Student: Which surface of the target does this antibody cover?

Tutor: A patch of helices and the adjoining loop on a DUF4224 domain-containing protein from Alteromonadaceae. All structures and binding effects here are computed, not measured, and may be mistaken.

Student: The target sequence is: MFISRDELQELTGYKKKSLQVQQLQDFGIPFEVNRLGAPIVLRSSVEDALSISKSPKRRTHSINLKSLHEAKAR

The starting Fv is: VH: EVQLVQSGAEVKKPGESLKISCKGSGYTSTVPYMGWVRQMPGKGLEWMGMILLLLLSTYYSEKFKVQVTISADKSISTAYLQWSSLKASDTAMYYCARFMSRMSGYIEYWGQGTLVTVSS VL: DIVMTQTPLSLSVTPGQPASISCRSSQSLLDSTGNSLLHWYLQKPGQSPQLLIYEASNRASGVPDRFSGSGSGTDFTLKISRVEAEDVGVYYCMQTLQNSVTFGQGTKVEIK

Structure prediction before any mutation:
Amino acid sequence: MFISRDELQELTGYKKKSLQVQQLQDFGIPFEVNRLGAPIVLRSSVEDALSISKSPKRRTHSINLKSLHEAKAR
Amino acid sequence: EVQLVQSGAEVKKPGESLKISCKGSGYTSTVPYMGWVRQMPGKGLEWMGMILLLLLSTYYSEKFKVQVTISADKSISTAYLQWSSLKASDTAMYYCARFMSRMSGYIEYWGQGTLVTVSS
Amino acid sequence: DIVMTQTPLSLSVTPGQPASISCRSSQSLLDSTGNSLLHWYLQKPGQSPQLLIYEASNRASGVPDRFSGSGSGTDFTLKISRVEAEDVGVYYCMQTLQNSVTFGQGTKVEIK
């Protein structure tokens, strides 16, 4: 199951696809891009990235959740 | 500043339904987990479960998984705790909590509590 | 679920004397960066709980330095170097590993 466009906009803080892609990269959240340039993100990938505790280190960097909150426009 | 404001105290009879609320303010709604903690009279704290407001994903303690429903309306930054049929043993104080995500998950903010009394 | 066990469950302390509370988990609470996901709360009579210590040893803002936490992995200790009347209440350890949350049973601290 993929996250919706509204959920993606809320997660990244952007409506523009290119900025959404950049934000997902900065968060370390896995995604694919469709033919229209829109990021396609698994719900489980977002749930894993936003868990309340850090998971065991693999080949990905930890995401600073406080920086995620502070990066939102408002 | 962050505030968690819970709905008022409830006096109910066994078999009645109930939905209590916790409204958050002073932060974005996109990331936080809103959780519920039960404290029975004279007893300790028990985590019931939590909801990720961004995706409405729920995580329950095994003890409470079939006993209550946790939900939210993220447009008003409000989480809910709901019973379909109350029992006298549901008499308790219920705290909502905002969990610190991605850092270490400790509770950074607590609501004032909602006292639920279930008696005939 | 991870089981959290506190000892003692009740503690009566002469004012000005130290107090020590133990918390043990059924499995390691270390995350991938080496932090222990164990936190301490105080619930004063008639109040909501309040954070004292996060990640085993870090004092929360505004918490007096007479409170200290130690331990790693499975065994943790909260110490109060000199108990004051305002420290009365129930102390809880809490773990937050893997989107799961568990409290210890609580330790009631009283002044004798």
């Amino acid at each position: 199951m993929f996250i919706s466009r509204d959920e993606l906009q809320e997660l990244t803080g952007y409506k523009k696809k290119s900025l959404q892609v950049q934000q997902l990269q900065d968060f370390g959240i896995p995604f694919e891009v469709n033919r229209l340039g829109a990021p396609i993100v698994l719900r489980s990938s977002v749930e894993d990235a936003l868990s309340i505790s850090k998971s065991p280190k693999r080949r990905t960097h930890s995401i600073n959740l406080k920086s995620l909150h502070e990066a939102k426009a408002r | 500043e962050v505030q968690l404001v819970q709905s008022g105290a409830e006096v109910k009879k066994p078999g009645e339904s109930l939905k209590i609320s916790c409204k958050g303010s002073g932060y974005t709604s996109t990331v936080p987990y809103m959780g519920w903690v039960r404290q029975m009279p004279g007893k300790g704290l028990e985590w019931m479960g939590m909801i990720l407001l961004l995706l409405l994903s729920t995580y329950y303690s095994e003890k409470f998984k079939v006993q209550v429903t946790i939900s939210a309306d993220k447009s008003i930054s409000t989480a809910y705790l709901q019973w379909s049929s109350l029992k006298a043993s549901d008499t308790a104080m219920y705290y909502c909590a905002r969990f610190m995500s991605r850092m270490s998950g400790y509770i950074e903010y607590w609501g004032q509590g909602t006292l639920v009394t279930v008696s005939s | 679920d991870i089981v959290m066990t506190q000892t003692p469950l009740s503690l009566s302390v002469t004012p000005g004397q130290p107090a020590s509370i133990s918390c043990r988990s059924s499995q390691s609470l270390l995350d991938s960066t080496g932090n222990s996901l164990l936190h301490w709360y105080l619930q004063k009579p008639g109040q909501s709980p309040q954070l004292l210590i996060y990640e085993a040893s870090n004092r929360a803002s505004g918490v007096p330095d007479r409170f200290s936490g130690s331990g790693s992995g499975t065994d943790f200790t909260l110490k109060i170097s000199r108990v004051e009347a305002e420290d009365v209440g129930v102390y809880y350890c809490m773990q937050t590993l893997q989107n799961s949350v568990t409290f210890g049973q609580g330790t009631k601290v009283e002044i004798k």

Numbering is sequential along each chain. Antibody residues carry VH or VL, and the rest are the target's.

VL Ser32, in CDR-L1, grazes Lys54 and Ser55. Is VL S32R predicted to improve, impair or maintain binding?

Tutor: It likely maintains it. The arginine rests on Pro56 and Lys57, and VH Arg102 gains Phe27, without clear benefit. The start remains the incumbent, the best design so far, on which each mutant is built.

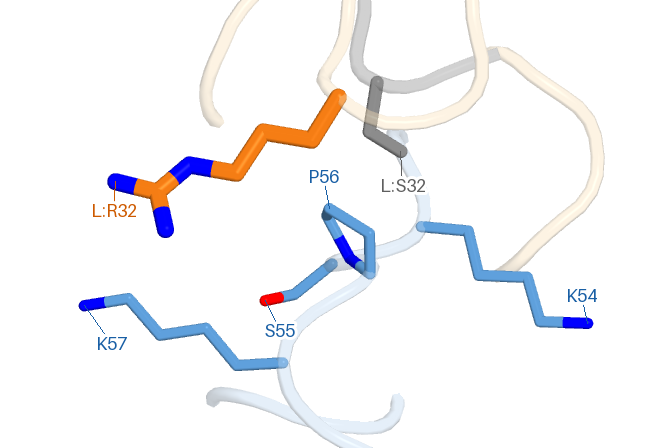
VL S32R beside target Lys54 to Lys57, with the old side chain gray, the new one orange and target residues blue. In every panel, a dashed line is a polar contact in that particular model; the discussion ignores those that don't recur across predictions.

Student: VH Leu55, in CDR-H2, lies against Glu7, Arg43 and Val46, and its backbone hydrogen-bonds to Arg43. Does VH L55Y enhance predicted affinity?

Tutor: No, predicted affinity is greatly diminished. No reliable pose emerges, so I can only infer that the ring is too bulky for this spot on the helices.

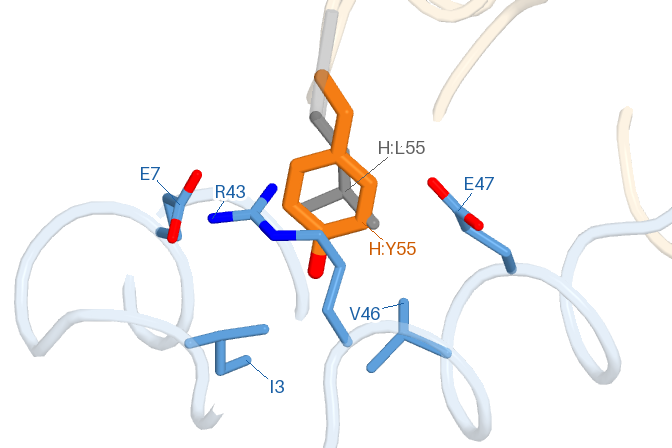
VH L55Y with target Glu7, Arg43, Val46 and Glu47.

Student: At those same helix-facing and loop-facing positions, is VH L55H with VL S32Y expected to bind better than the incumbent?

Tutor: No, modelled binding declines sharply, again without a trustworthy pose. Either substitution could be responsible, though the tyrosine result casts suspicion on a ring at VH 55.

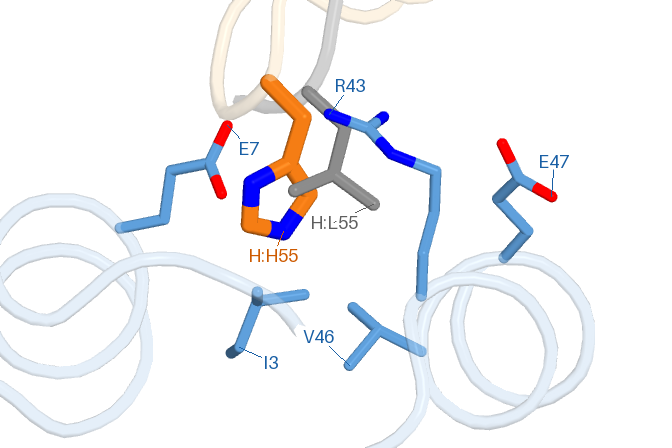
VH L55H, laid onto the earlier pose, near target Glu7, Arg43 and Val46.

Student: VL Asn99, in CDR-L3, touches Ser51 and hydrogen-bonds to the Ile52 backbone. Would VL N99L be expected to raise or lower binding?

Tutor: Lower it, most likely. The pose shifts and the leucine meets Ser53. VL Leu97 gains a backbone bond to Ser53, but VL Thr96 and VL Gln98 lose theirs, and VH Gly105 loses its bond to Ile52. The amide probably holds the target loop in register.

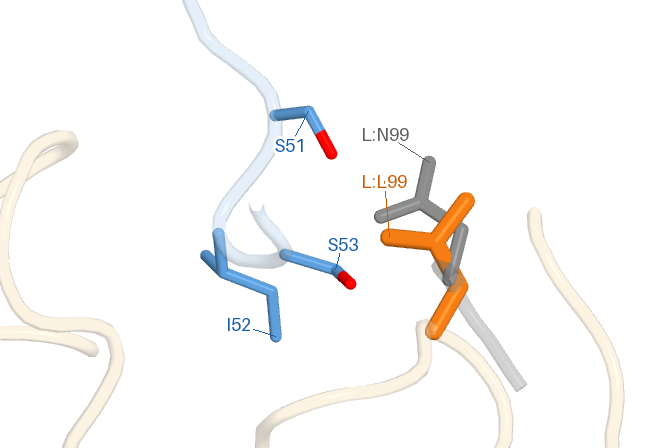
VL N99L with target Ser51, Ile52 and Ser53.

Student: In CDR-H3, VH Ser101 brushes Leu50 to Ile52 and Leu65. VH Arg102 contacts Ala49, Leu50, Ile63 and Leu65, and bonds to the Ala49 and Ser51 backbones. What is your estimate for VH S101R with VH R102E?

Tutor: Predicted binding is about the same, so the incumbent stays. The glutamate makes only glancing contact, and VL Thr96 loses its Ser53 bond. VH Arg101 may compensate by taking over the Ala49 bond and Leu50 contact.

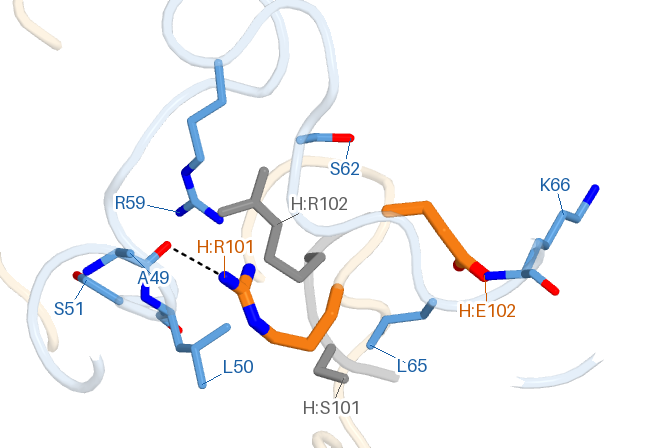
VH S101R and VH R102E near target Ala49, Leu50 and Leu65.

Student: VH Tyr33, in CDR-H1, presses on Leu50 and Ile52 and bonds to the Leu50 backbone. Does VH Y33E enhance predicted affinity when VH R102Y also replaces that arginine on Ala49 and Leu50?

Tutor: No, computed affinity is far lower, with no dependable pose. Swapping a ring for a charge beside hydrophobic residues is plausibly costly, but the two effects cannot be separated.

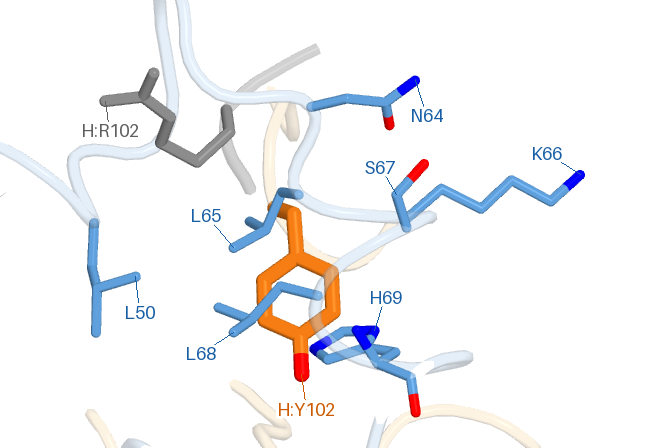
VH R102Y, laid onto the earlier pose, near target Leu50 and Asn64 to His69.

Student: VH Ser101 only skims Leu50 and its neighbours. Does VH S101V improve on the incumbent?

Tutor: No, predicted binding is on a par, and serine stays. Valine settles on Leu50 and CDR-L1 gains contacts with Lys54, Ser55 and Lys57, while VL Gln98 loses its Ser53 bond. These changes may cancel.

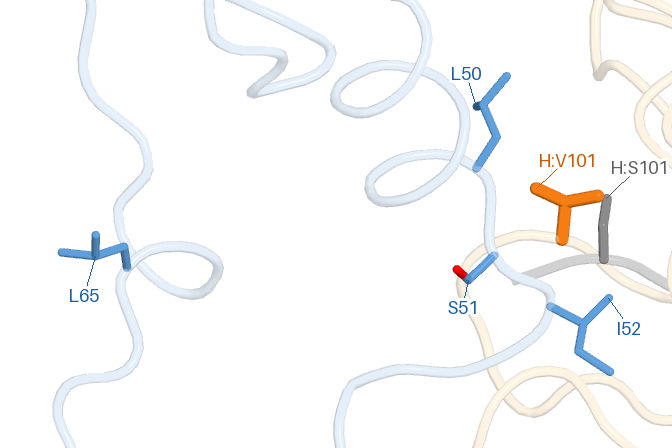
VH S101V with target Leu50, Ser51, Ile52 and Leu65.

Student: VH Val31 has no lasting target contact, and VH Met103 hardly reaches Ile52 and Lys54. Would VH V31L with VH M103G be expected to raise or lower binding?

Tutor: Raise it, most likely, making this mutant the incumbent. VH Leu31 reaches Leu11 and Leu50, and VH Gly103 bonds backbone to backbone with Ile52. Extra hydrophobic cover, a more pliable loop, or both could explain it.

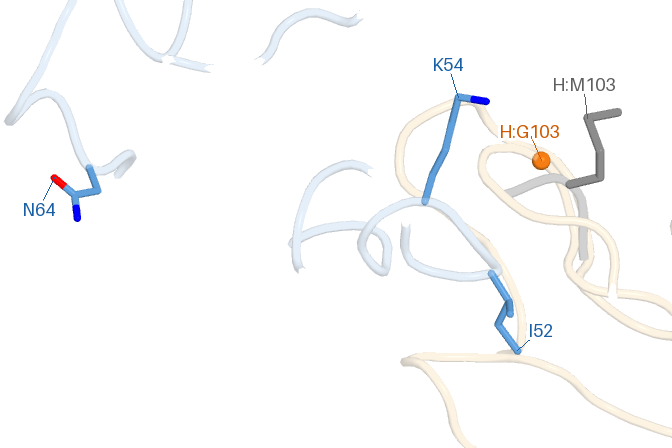
VH M103G with target Ile52, Lys54 and Asn64.

Student: VH Phe99 just grazes Ile52. Is VH F99Y predicted to improve, impair or maintain binding?

Tutor: It likely impairs it. Tyrosine finds no stable contact, and backbone bonds from VH Arg102 to Ser51 and VH Gly103 to Ile52 disappear. The hydroxyl may unsettle CDR-H3.

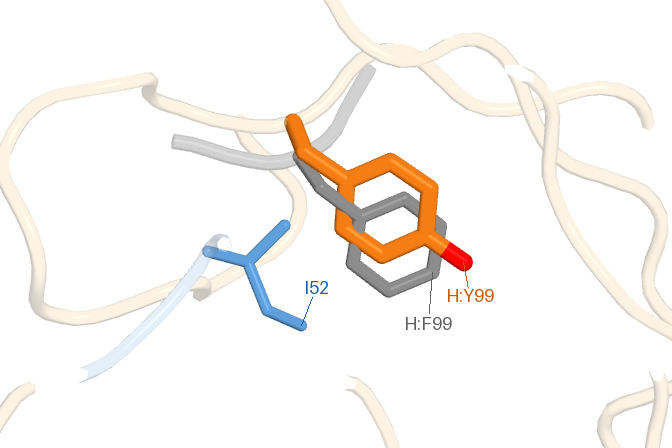
VH F99Y with target Ile52.

Student: VH Ser101 still brushes Leu50 to Ile52, and VL Asp31 leans on Lys54. Does VH S101T with VL D31N enhance computed affinity?

Tutor: Yes, predicted affinity is enhanced, and both join the incumbent. The threonine scarcely meets Leu50, while VL Asn31 hydrogen-bonds to Ser55 and the Ser53 backbone. VL Asn35 gains a bond to Ser55 and VL Asn99 one to Ser53, although those same two CDR-H3 backbone bonds go. An amide can donate hydrogen bonds where aspartate cannot, which may help, but neither substitution is tested alone.

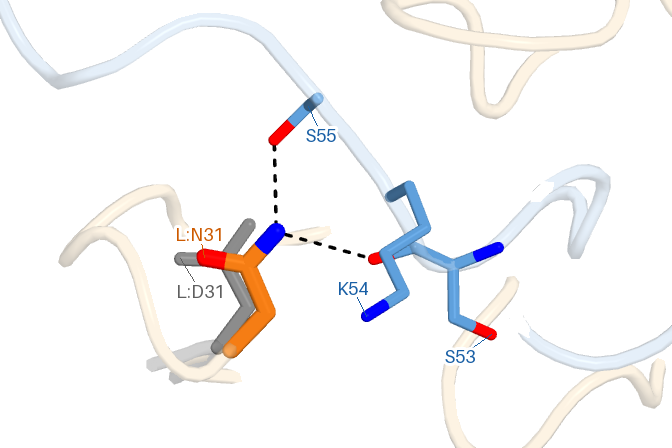
VL D31N with target Ser53 to Ser55, the old binder laid onto the new pose.

Student: VH Ser57 now bonds to Arg43 and Glu47. VH Arg102 lies on Phe27 and Leu50 and bonds to the Phe27 backbone. Is VH S57H with VH R102V predicted to bind better?

Tutor: No, expected binding declines steeply. Histidine touches Glu47 but makes neither of serine's bonds, and valine, perhaps too short, has no consistent contact. Either loss could matter.

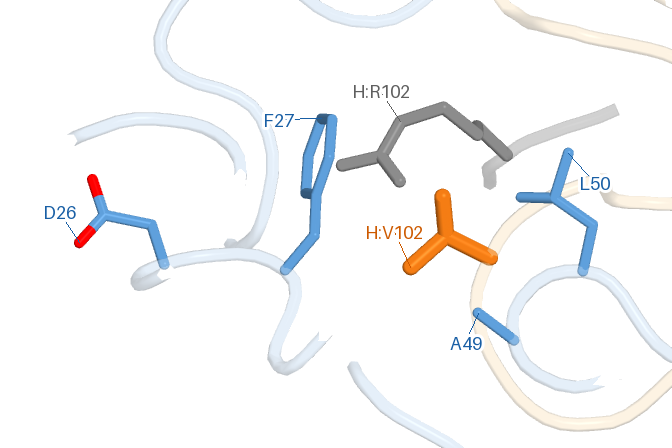
VH R102V with target Asp26, Phe27, Ala49 and Leu50.

Student: Would VH R102L alone, replacing that arginine on Phe27 and Leu50, be expected to raise or lower binding?

Tutor: Raise it, most likely, and it becomes the incumbent. Leucine covers both residues without the hydrogen bond. VL Thr33 gains Lys57, while VH Ser57 sits less snugly on Glu47. This hydrophobic patch seems to suit an uncharged side chain with enough reach.

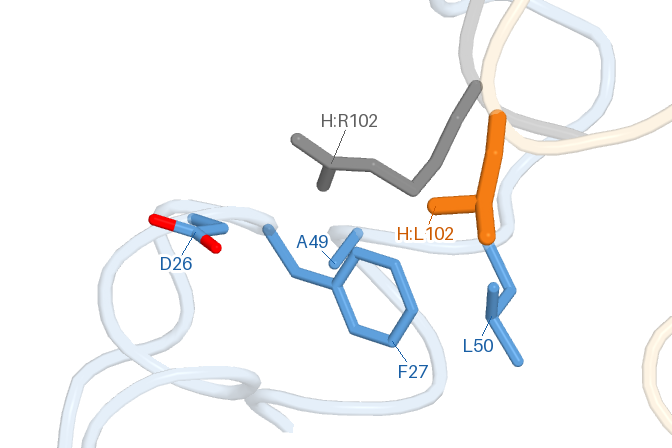
VH R102L with target Asp26, Phe27, Ala49 and Leu50.

Student: VH Phe99 now rests against Ile52. What is your estimate for VH F99Y in this setting?

Tutor: It is predicted to impair binding. The ring keeps Ile52 and VH gains contacts with Glu10, Glu47 and the Ile52 backbone, while VL Asn35 loses its Pro56 bond. The contacts do not clearly explain the decline.

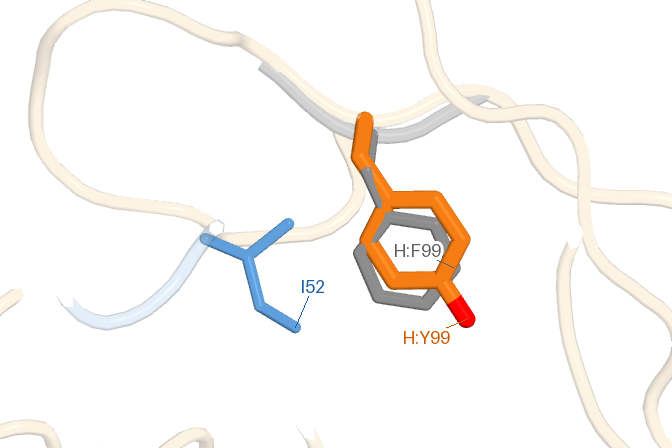
VH F99Y with target Ile52, the old binder laid onto the new pose.

Student: VH Gly105 lightly touches Ile52, and VL Asn35 bonds to Ser55 and the Pro56 backbone. Does VH G105P with VL N35D enhance predicted affinity?

Tutor: No, modelled affinity is much diminished. Proline meets Ile52, but the aspartate has no steady partner and VL Thr33 loses Lys57. Proline may constrain CDR-H3, and aspartate cannot donate a bond to the Pro56 carbonyl, so both are suspects.

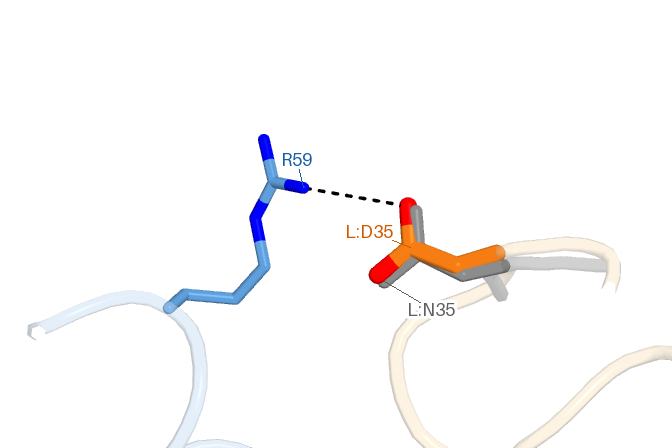
VL N35D with target Arg59, the old binder laid onto the new pose.

Student: Does VL N35D, at that Ser55 and Pro56 contact, improve on the incumbent when paired with VH F99Y, at the ring on Ile52?

Tutor: No, predicted binding declines. Tyrosine keeps Ile52, and the aspartate bonds to Ser55 and forms a salt bridge with Lys57, but lacks the Pro56 bond. VH F99Y also loses alone, so the aspartate's share is unclear.

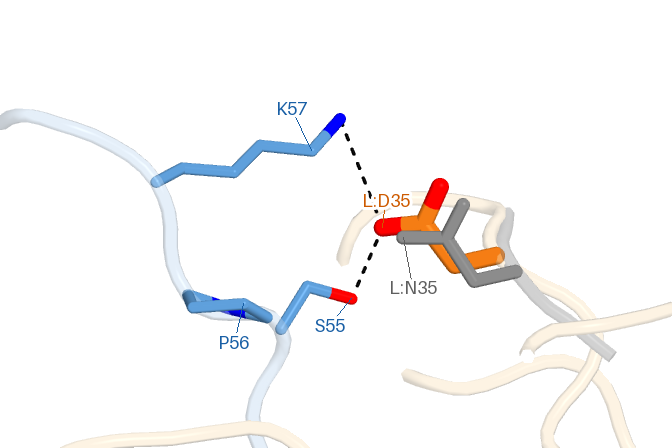
VL N35D with target Ser55, Pro56 and Lys57.

Student: VH Leu54 sits on Glu7, Glu10 and Leu11, and VH Leu56 skims Arg43. Would VH L54Y with VH L56Y be expected to raise or lower binding?

Tutor: Lower it, most likely. VH Tyr54 adds Val46, Leu50 and a bond to the Glu7 backbone, and other contacts appear elsewhere. However, VH Tyr56 holds nothing steadily and VH Leu55 loses Glu47. The rings may disturb the seating of CDR-H2, though the contacts leave this open.

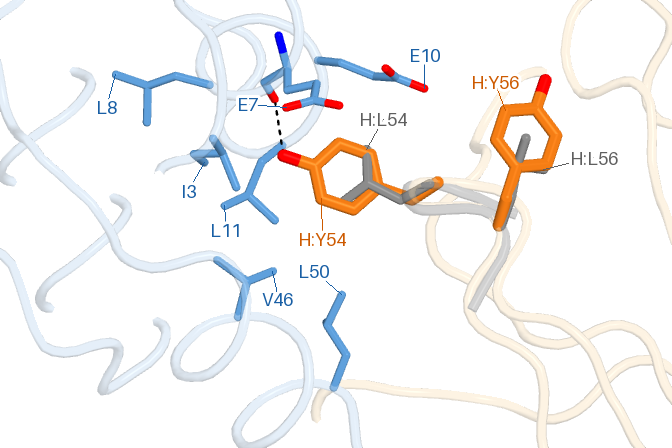
VH L54Y and VH L56Y near target Glu7, Glu10, Leu11, Val46 and Leu50, the old binder laid onto the new pose.

Student: Which design is best overall?

Tutor: The one carrying VH V31L, S101T, R102L and M103G with VL D31N. It is predicted to bind far better than the start, with a confidently modelled interface.

Its sequence is: VH: EVQLVQSGAEVKKPGESLKISCKGSGYTSTLPYMGWVRQMPGKGLEWMGMILLLLLSTYYSEKFKVQVTISADKSISTAYLQWSSLKASDTAMYYCARFMTLGSGYIEYWGQGTLVTVSS VL: DIVMTQTPLSLSVTPGQPASISCRSSQSLLNSTGNSLLHWYLQKPGQSPQLLIYEASNRASGVPDRFSGSGSGTDFTLKISRVEAEDVGVYYCMQTLQNSVTFGQGTKVEIK

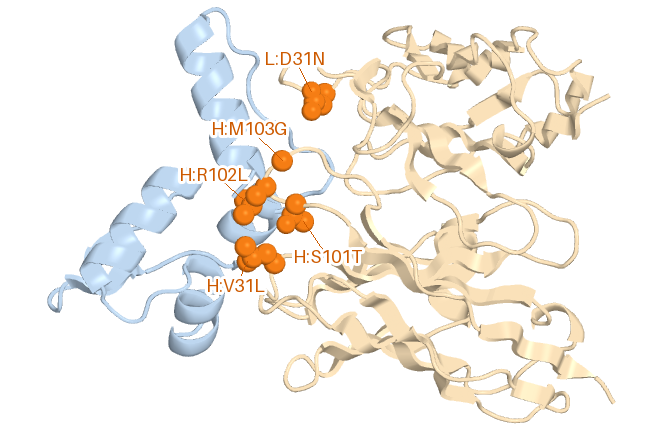
The final complex, with the target pale blue, the binder pale orange and side chains that differ from the start as orange spheres.

Student: What does this target want from a binder?

Tutor: On the helices, the predictions favor leucines: VH Leu31 and VH Leu54 at Leu11, VH Leu55 at Arg43 and Val46, and VH Leu102 at Phe27 and Leu50. VH Tyr33 and VH Leu52 also cover Leu50, while VH Tyr33, VH Met50 and VH Phe99 surround Ile52. Small, polar VH Ser57 bonds to Arg43 and Glu47, and VH Lys74, never varied, pairs with Glu10.

Along the loop from Ser51 to Pro56, they favor neutral amides that can bond to backbone and serines, namely asparagines at VL 31, 35 and 99.

They disfavor tyrosine at VH 55 or VH 99 and leucine at VL 99. Paired substitutions suggest, less certainly, avoiding other rings in CDR-H2, acids at VH 33 or VL 35, valine or tyrosine at VH 102, and proline at VH 105.